# Minibinder substitutions against DNA polymerase III subunit chi

The target is DNA polymerase III subunit chi from Gammaproteobacteria.

Target sequence: MNAIFWILSDQQQAPAHAKAANVTAHIHYACVLAADLYRQNKKLLIGVENQDQAHIVDDWLWQFEADRFIPHNLPGEGPHYGSPVEINWEPSQQRRGCFVNMCQTLPDYVGKLKGVNEWHDFVPNDDVGKAAARERYKLLKQAGFNLTTNQIPDSIV

Starting minibinder: SADEEDKAQLEELKAEASKVMREAQKAEASDKAELKRILKDINRKYLEAMDRLRRRREERRRRRRQ

Backbone model:
Amino acid sequence: MNAIFWILSDQQQAPAHAKAANVTAHIHYACVLAADLYRQNKKLLIGVENQDQAHIVDDWLWQFEADRFIPHNLPGEGPHYGSPVEINWEPSQQRRGCFVNMCQTLPDYVGKLKGVNEWHDFVPNDDVGKAAARERYKLLKQAGFNLTTNQIPDSIV
Amino acid sequence: SADEEDKAQLEELKAEASKVMREAQKAEASDKAELKRILKDINRKYLEAMDRLRRRREERRRRRRQ
Repeated sequence: MNAIFWILSDQQQAPAHAKAANVTAHIHYACVLAADLYRQNKKLLIGVENQDQAHIVDDWLWQFEADRFIPHNLPGEGPHYGSPVEINWEPSQQRRGCFVNMCQTLPDYVGKLKGVNEWHDFVPNDDVGKAAARERYKLLKQAGFNLTTNQIPDSIV
Repeated sequence: SADEEDKAQLEELKAEASKVMREAQKAEASDKAELKRILKDINRKYLEAMDRLRRRREERRRRRRQ
């Protein structure tokens, strides 16, 4: 199993249209990443902490880039057969190979995720977020994940 | 074929979604809610076409196994 930690450098900020909408660089890049994974024909779960965070991500996915339509669902919205992109604060009912983690601490439902072989995570640029990301990195390493880190490109505009 | 028709519908729906997303980026706050509703409707139709393609593929695979 592979895990990638996407690093937001201290100098990086949300692009102008995300700032205008009060959307963080973290949320914006999560949407860009989800679109990239969808284009690779991967099924993914965007794991969030609660319903309010889910709605923030959902709203931004509808508008983050005009030419990047991403079919996706919140819990209770989707058809029985599911969608390629799900946003949820609970375990998915369906097997999904990609997990995109937006939670600060590892969610309690991680042990119930079916078929995850590709984990995407983030290192935000605030001290609290960095410390939480370091703890998640440690726990995933102890669980036997092959860990990589990548810098988020400066061109997140 | 039904597969070709559904694939064409997916491309049309994607193009339609792109137009609505561009409009939503420029829209006043009062208009964004209606544009989001339209996007959710396009999303539903898109997923329905994907499911029809998936079901026909699974049925063909099952028949080959028998």

All structures and outcomes described here are computational predictions about the binding interface, not measurements.

## K14->E

K14->E, in the binder's first helix, gives a better predicted binder and becomes the running best. Lysine and glutamate both only graze target F69, while binder N43 gains a hydrogen bond to target N73. The charge reversal may suit this part of the surface, but the local contacts do not show why.

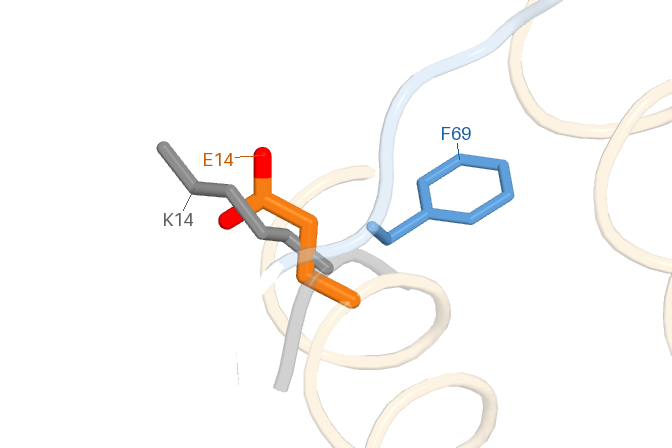
K14->E beside target F69, with the old side chain gray, the new one orange and target residues blue. Dashes in these pictures mark polar contacts in a single prediction; the text follows the consensus of the predictions, so the two can differ.

## Y46->D and L47->F

This second-helix pair is a large predicted loss and is dropped. The variant has no reliable placement on the target. In the running best, Y46 lies against target F69 and P71, and L47 against P71, P79, Y81 and S83. Aspartate probably suits that largely nonpolar patch poorly, and phenylalanine may crowd it, but their effects cannot be separated.

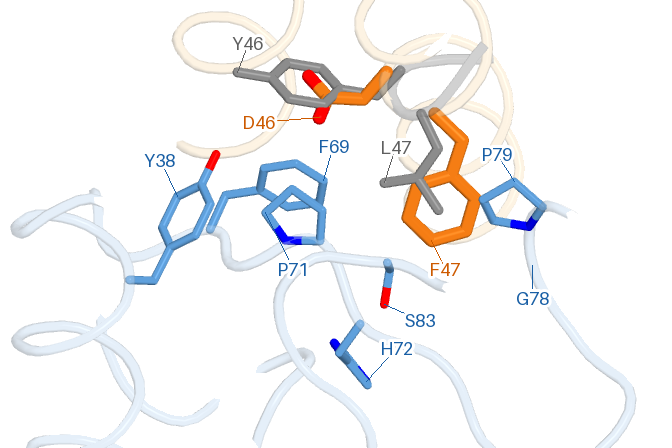
Y46->D and L47->F with target Y38, F69, P71, P79 and S83.

## A17->G

A17->G, in the first helix, is predicted to be harmful and is not kept. Alanine's methyl group rests on target F69, which glycine hardly reaches, and binder K36 loses its salt bridge to target D58. The lost nonpolar contact and glycine's weak helix preference are both plausible causes.

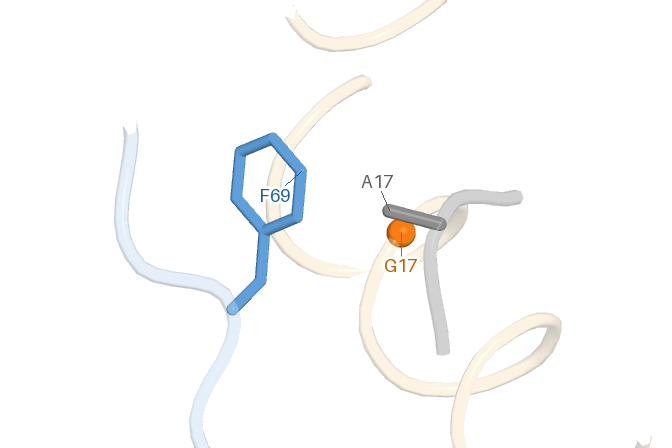
A17->G beside target F69.

## A24->P and Y46->R

With one substitution in each helix, this variant is a much poorer predicted binder and is discarded. No dependable complex emerges. A24 only brushes target Q63, but proline there may distort the first helix. Arginine at 46 also replaces the ring that covers target F69 and P71, so either change could be responsible.

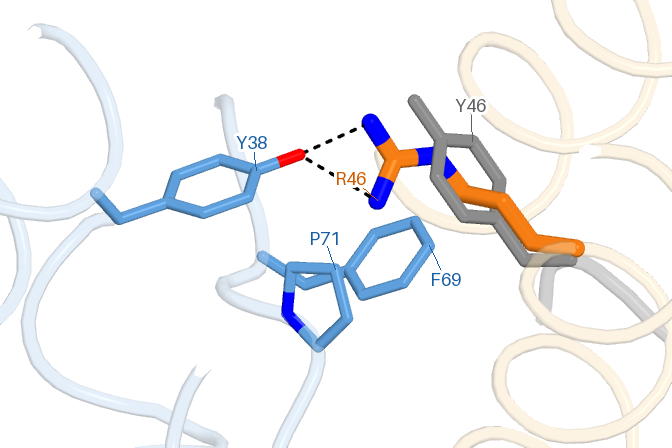
Y46->R with target Y38, F69 and P71.

## K36->V, L39->Q and D51->S

These second-helix substitutions are predicted to be very harmful, and the running best stands. The variant's position on the target is uncertain. Originally, K36 forms salt bridges with target D58 and D59, both K36 and L39 touch target W62, and D51 meets target Y81. Valine cannot pair with acids, and glutamine is a more polar neighbour for tryptophan, so several losses may compound.

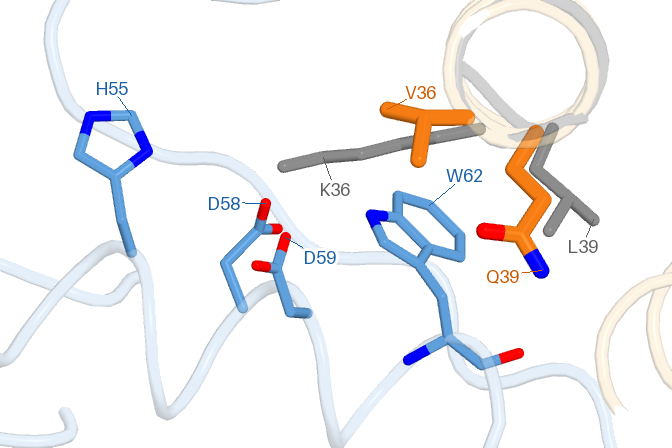
K36->V and L39->Q, laid onto the earlier design's pose, with target H55, D58, D59 and W62.

## M21->L

M21->L, in the first helix, yields a poorer predicted binder and is set aside. Methionine reaches target W62, A66, R68 and F69, and leucine keeps all but R68. Binder K36 and K40 also lose touch with target W62. A long, flexible chain seems to fit this site better than a branched one.

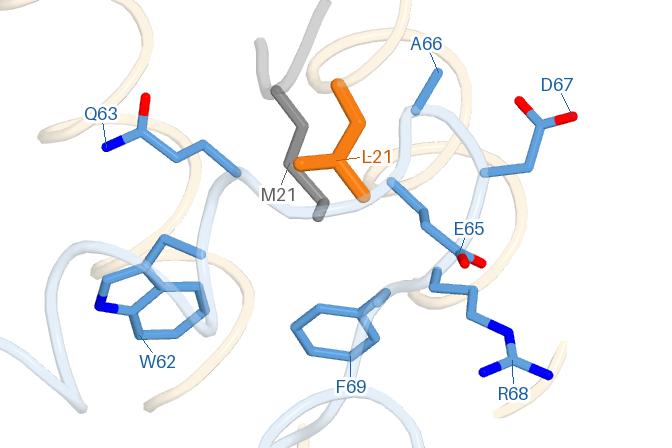
M21->L among target W62, A66, R68 and F69.

## A24->R and E48->Q

The pair is a predicted gain and is carried forward. On the first helix, R24 forms a salt bridge with target D59, where alanine offered only a glancing contact with Q63. On the second, Q48 gives up a backbone hydrogen bond to target Y81. Binder Q25 also loses its bond to the target Q63 backbone. The new charge pair is a plausible benefit, though this comparison does not isolate it.

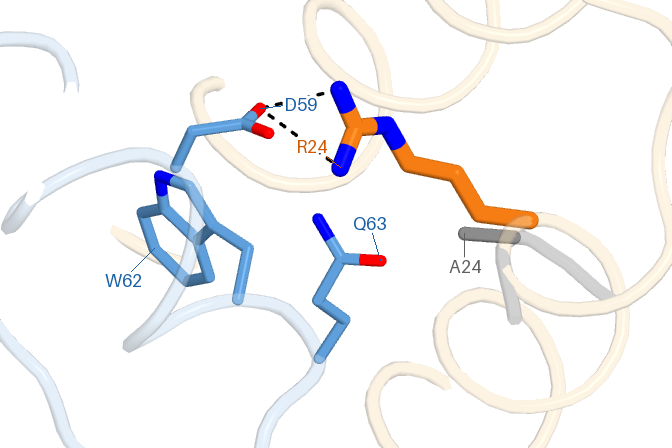
A24->R with target D59, W62 and Q63.

## L47->M

L47->M, in the second helix, is a large predicted loss, so leucine stays. Leucine sits against target P79 and S83. Methionine keeps these and adds P71, P84 and a backbone hydrogen bond to Y81, while binder M21 loses target A66. The contacts do not explain the result, and they show that touching more of the target need not help.

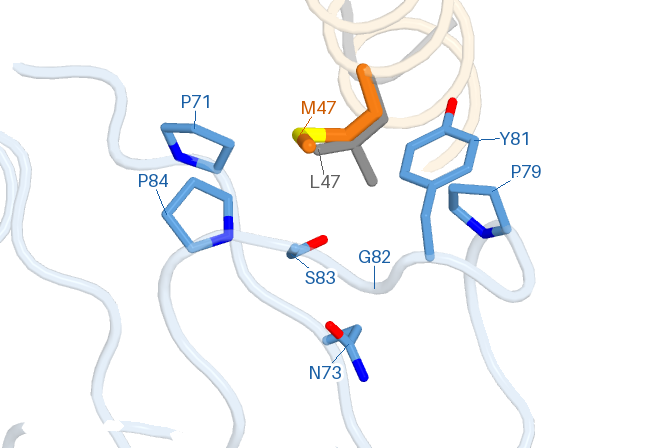
L47->M with target P71, P79, Y81, S83 and P84.

## L47->R and Q48->M

Changing these second-helix neighbours makes a far poorer predicted binder, and neither is retained. R47 keeps target S83 but loses P79, and M48 skims P79 instead of Y81. The binder shifts, and its N43 loses the hydrogen bond to target N73. A charged group may be ill suited to leucine's place against this loop.

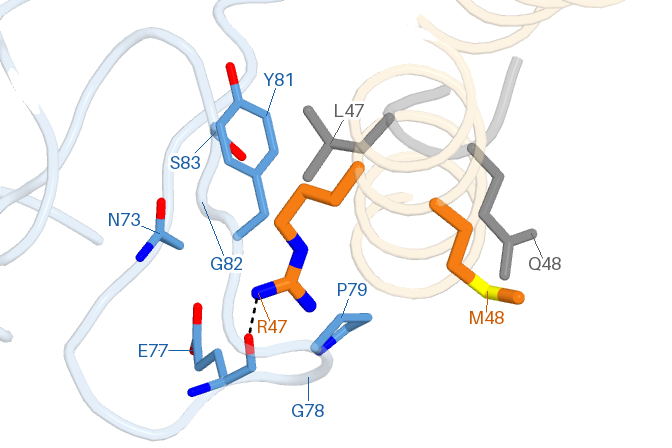
L47->R and Q48->M with target N73, P79, Y81 and S83.

## R24->I

R24->I is predicted to be harmful, and arginine remains. This first-helix position trades its salt bridge with target D59 for contact with Q63. Binder Q25 regains its bond to the target Q63 backbone, but binder K36 loses target D58 and W62. Those losses, or isoleucine's shorter, branched shape, may account for the outcome.

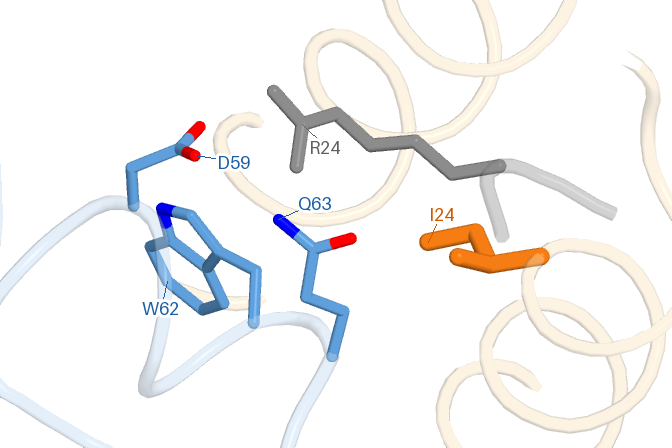
R24->I with target D59, W62 and Q63.

## A17->K, Q25->H and L39->E

Together these are a large predicted loss and are abandoned. The model cannot place the variant with confidence. Q25 had only light contacts, but first-helix A17 lay against target F69 and second-helix L39 against target W62. Putting charges at both nonpolar contacts is a likely cause.

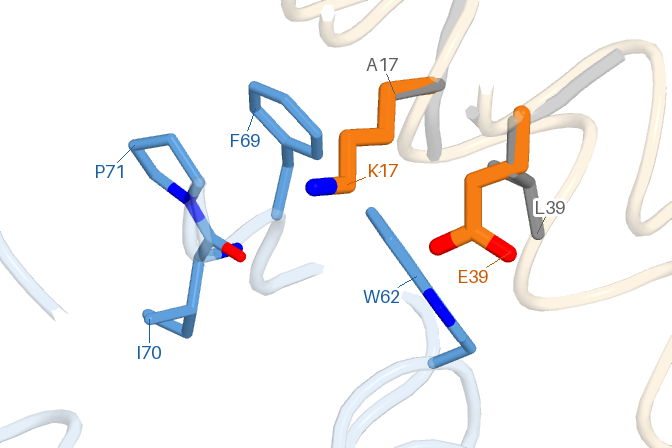
A17->K and L39->E, laid onto the earlier design's pose, with target W62, F69 and P71.

## N43->L, L47->S and M50->W

This second-helix variant is predicted to be strongly harmful and goes no further. N43 touches target W62 and F69 and hydrogen-bonds to N73 and the H72 backbone. Leucine cannot make those bonds and settles against P71 and P79. S47 hydrogen-bonds to target S83, and W50 reaches target N41, K42, K43 and P84, where methionine just grazed P84. These additions apparently fail to offset the losses.

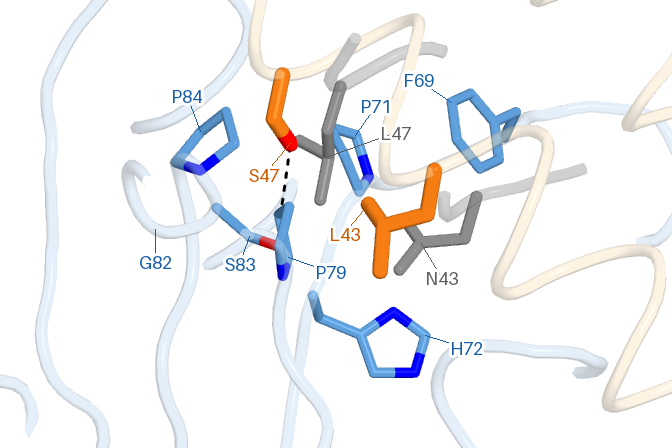
N43->L and L47->S with target F69, P71, H72, P79 and S83.

## Q48->R

Q48->R is predicted to be harmless but no improvement, so the running best keeps glutamine. Q48 has only a faint contact with target Y81, and arginine holds no consistent contact. This second-helix side chain appears to contribute little.

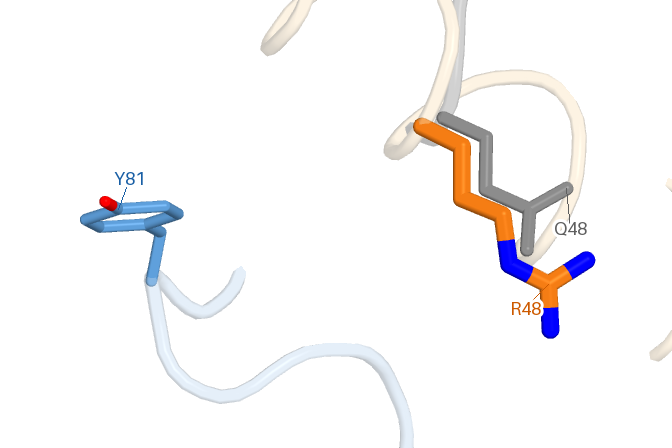
Q48->R near target Y81.

## A17->Y and R24->V

These first-helix substitutions produce a much poorer predicted binder and are dropped. Y17 keeps target F69, touches W62 and hydrogen-bonds to its backbone, but binder M21 loses target R68 and F69. V24 gives up the salt bridge to target D59 with nothing in its place. Tyrosine may be displacing M21, although valine could share the blame.

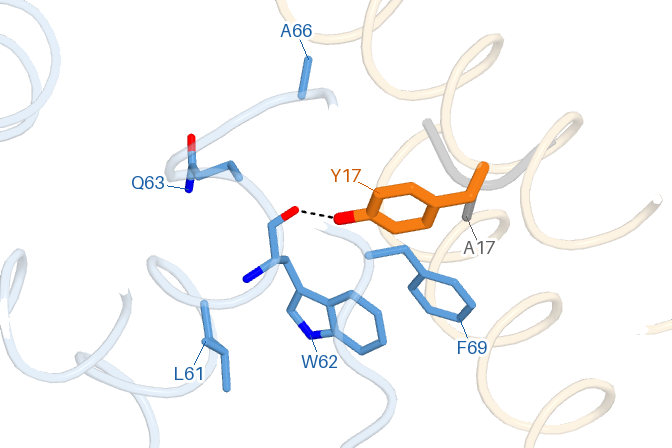
A17->Y with target W62, Q63, A66 and F69.

## S18->I, R24->M and D51->E

This combination is predicted to be helpful and becomes the running best. On the first helix, I18 rests against target D67, which serine only skimmed, and M24 exchanges the D59 salt bridge for contact with Q63. On the second, E51 preserves contact with target Y81.

Binder Q25 and K32 gain hydrogen bonds to target Q63, while binder M21 loses target W62 and R68. A closer fit around Q63 and D67 may explain the gain. No single substitution can be credited, but the salt bridge at 24 is evidently dispensable in this setting.

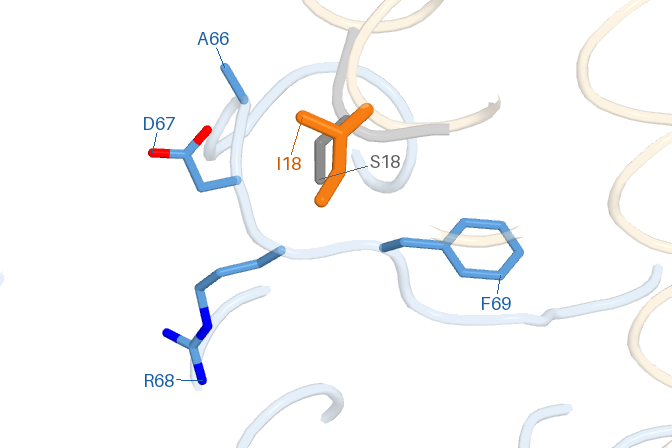
S18->I with target A66, D67, R68 and F69.

## M50->W

On its own, M50->W in the second helix is a predicted loss and is not adopted. Methionine lightly brushes target Y38 and P84, whereas tryptophan presses against S83 and P84. Binder L39 and N43 gain contact with target F69, but the K32 hydrogen bond to target Q63 and the N43 contact with target P71 disappear. The bulky ring may nudge the helix out of its preferred seat.

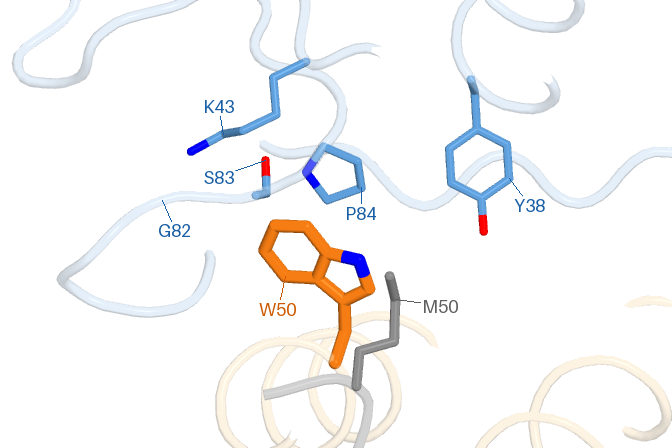
M50->W with target Y38, K43, S83 and P84.

## Q25->Y, L39->F and E51->M

The variant is a far poorer predicted binder, leaving the running best unchanged. First-helix Y25 touches target H17 and A66 but lacks glutamine's hydrogen bond to the Q63 backbone. On the second helix, F39 extends from target W62 to F69 and H72, and M51 moves from target Y81 to P79. Binder N43 loses target W62 and P71, suggesting that the extra bulk disturbs neighbouring contacts.

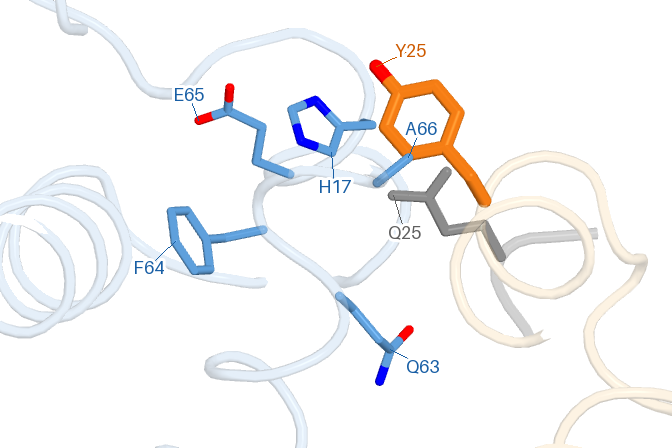
Q25->Y with target H17, Q63 and A66.

## The best design

The best design carries K14->E, S18->I, A24->M, E48->Q and D51->E. It is a much better predicted binder than the start, with a confidently modelled interface.

Final sequence: SADEEDKAQLEELEAEAIKVMREMQKAEASDKAELKRILKDINRKYLQAMERLRRRREERRRRRRQ

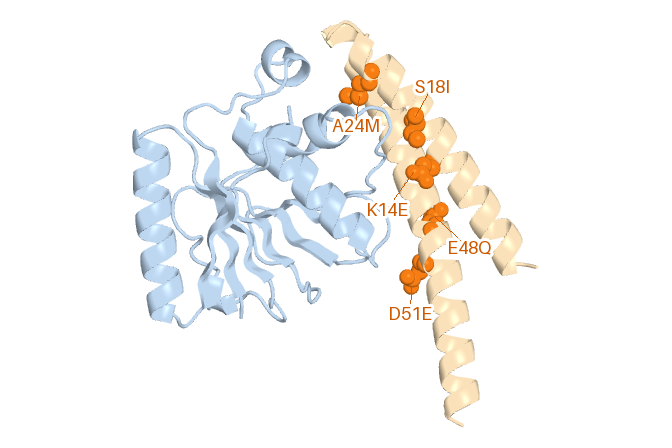
The whole final complex, with the target pale blue, the binder pale orange and side chains that differ from the start as orange spheres.

## What the target wants from a binder

The predictions favor nonpolar cover for target W62, F69 and P71, supplied by binder A17, M21, L39 and Y46, and for P79 and S83, supplied by L47. Shape matters: single substitutions support alanine over glycine at 17, methionine over leucine at 21, and leucine over methionine at 47. The evidence for L39 and Y46 comes only from their contacts and from combined substitutions.

Polar side chains complete the modelled interface. Binder R22, K36 and K40 pair with the target's acidic D67, D58, D59 and E77, and in the final complex binder E14 pairs with target R39. Binder N43 hydrogen-bonds to target H72 and N73, and binder Q25 and K32 to target Q63. Position 24 appears to suit a long chain, arginine or methionine, and I18 belongs to a favorable combination. Position 48 tolerates glutamine or arginine.

The predictions argue against tryptophan at 50 and, less directly, against charges at 17, 39, 46 or 47, proline in the first helix, and larger rings at 17, 25 or 39. They favor preserving the fit of both helices over adding contacts at one position.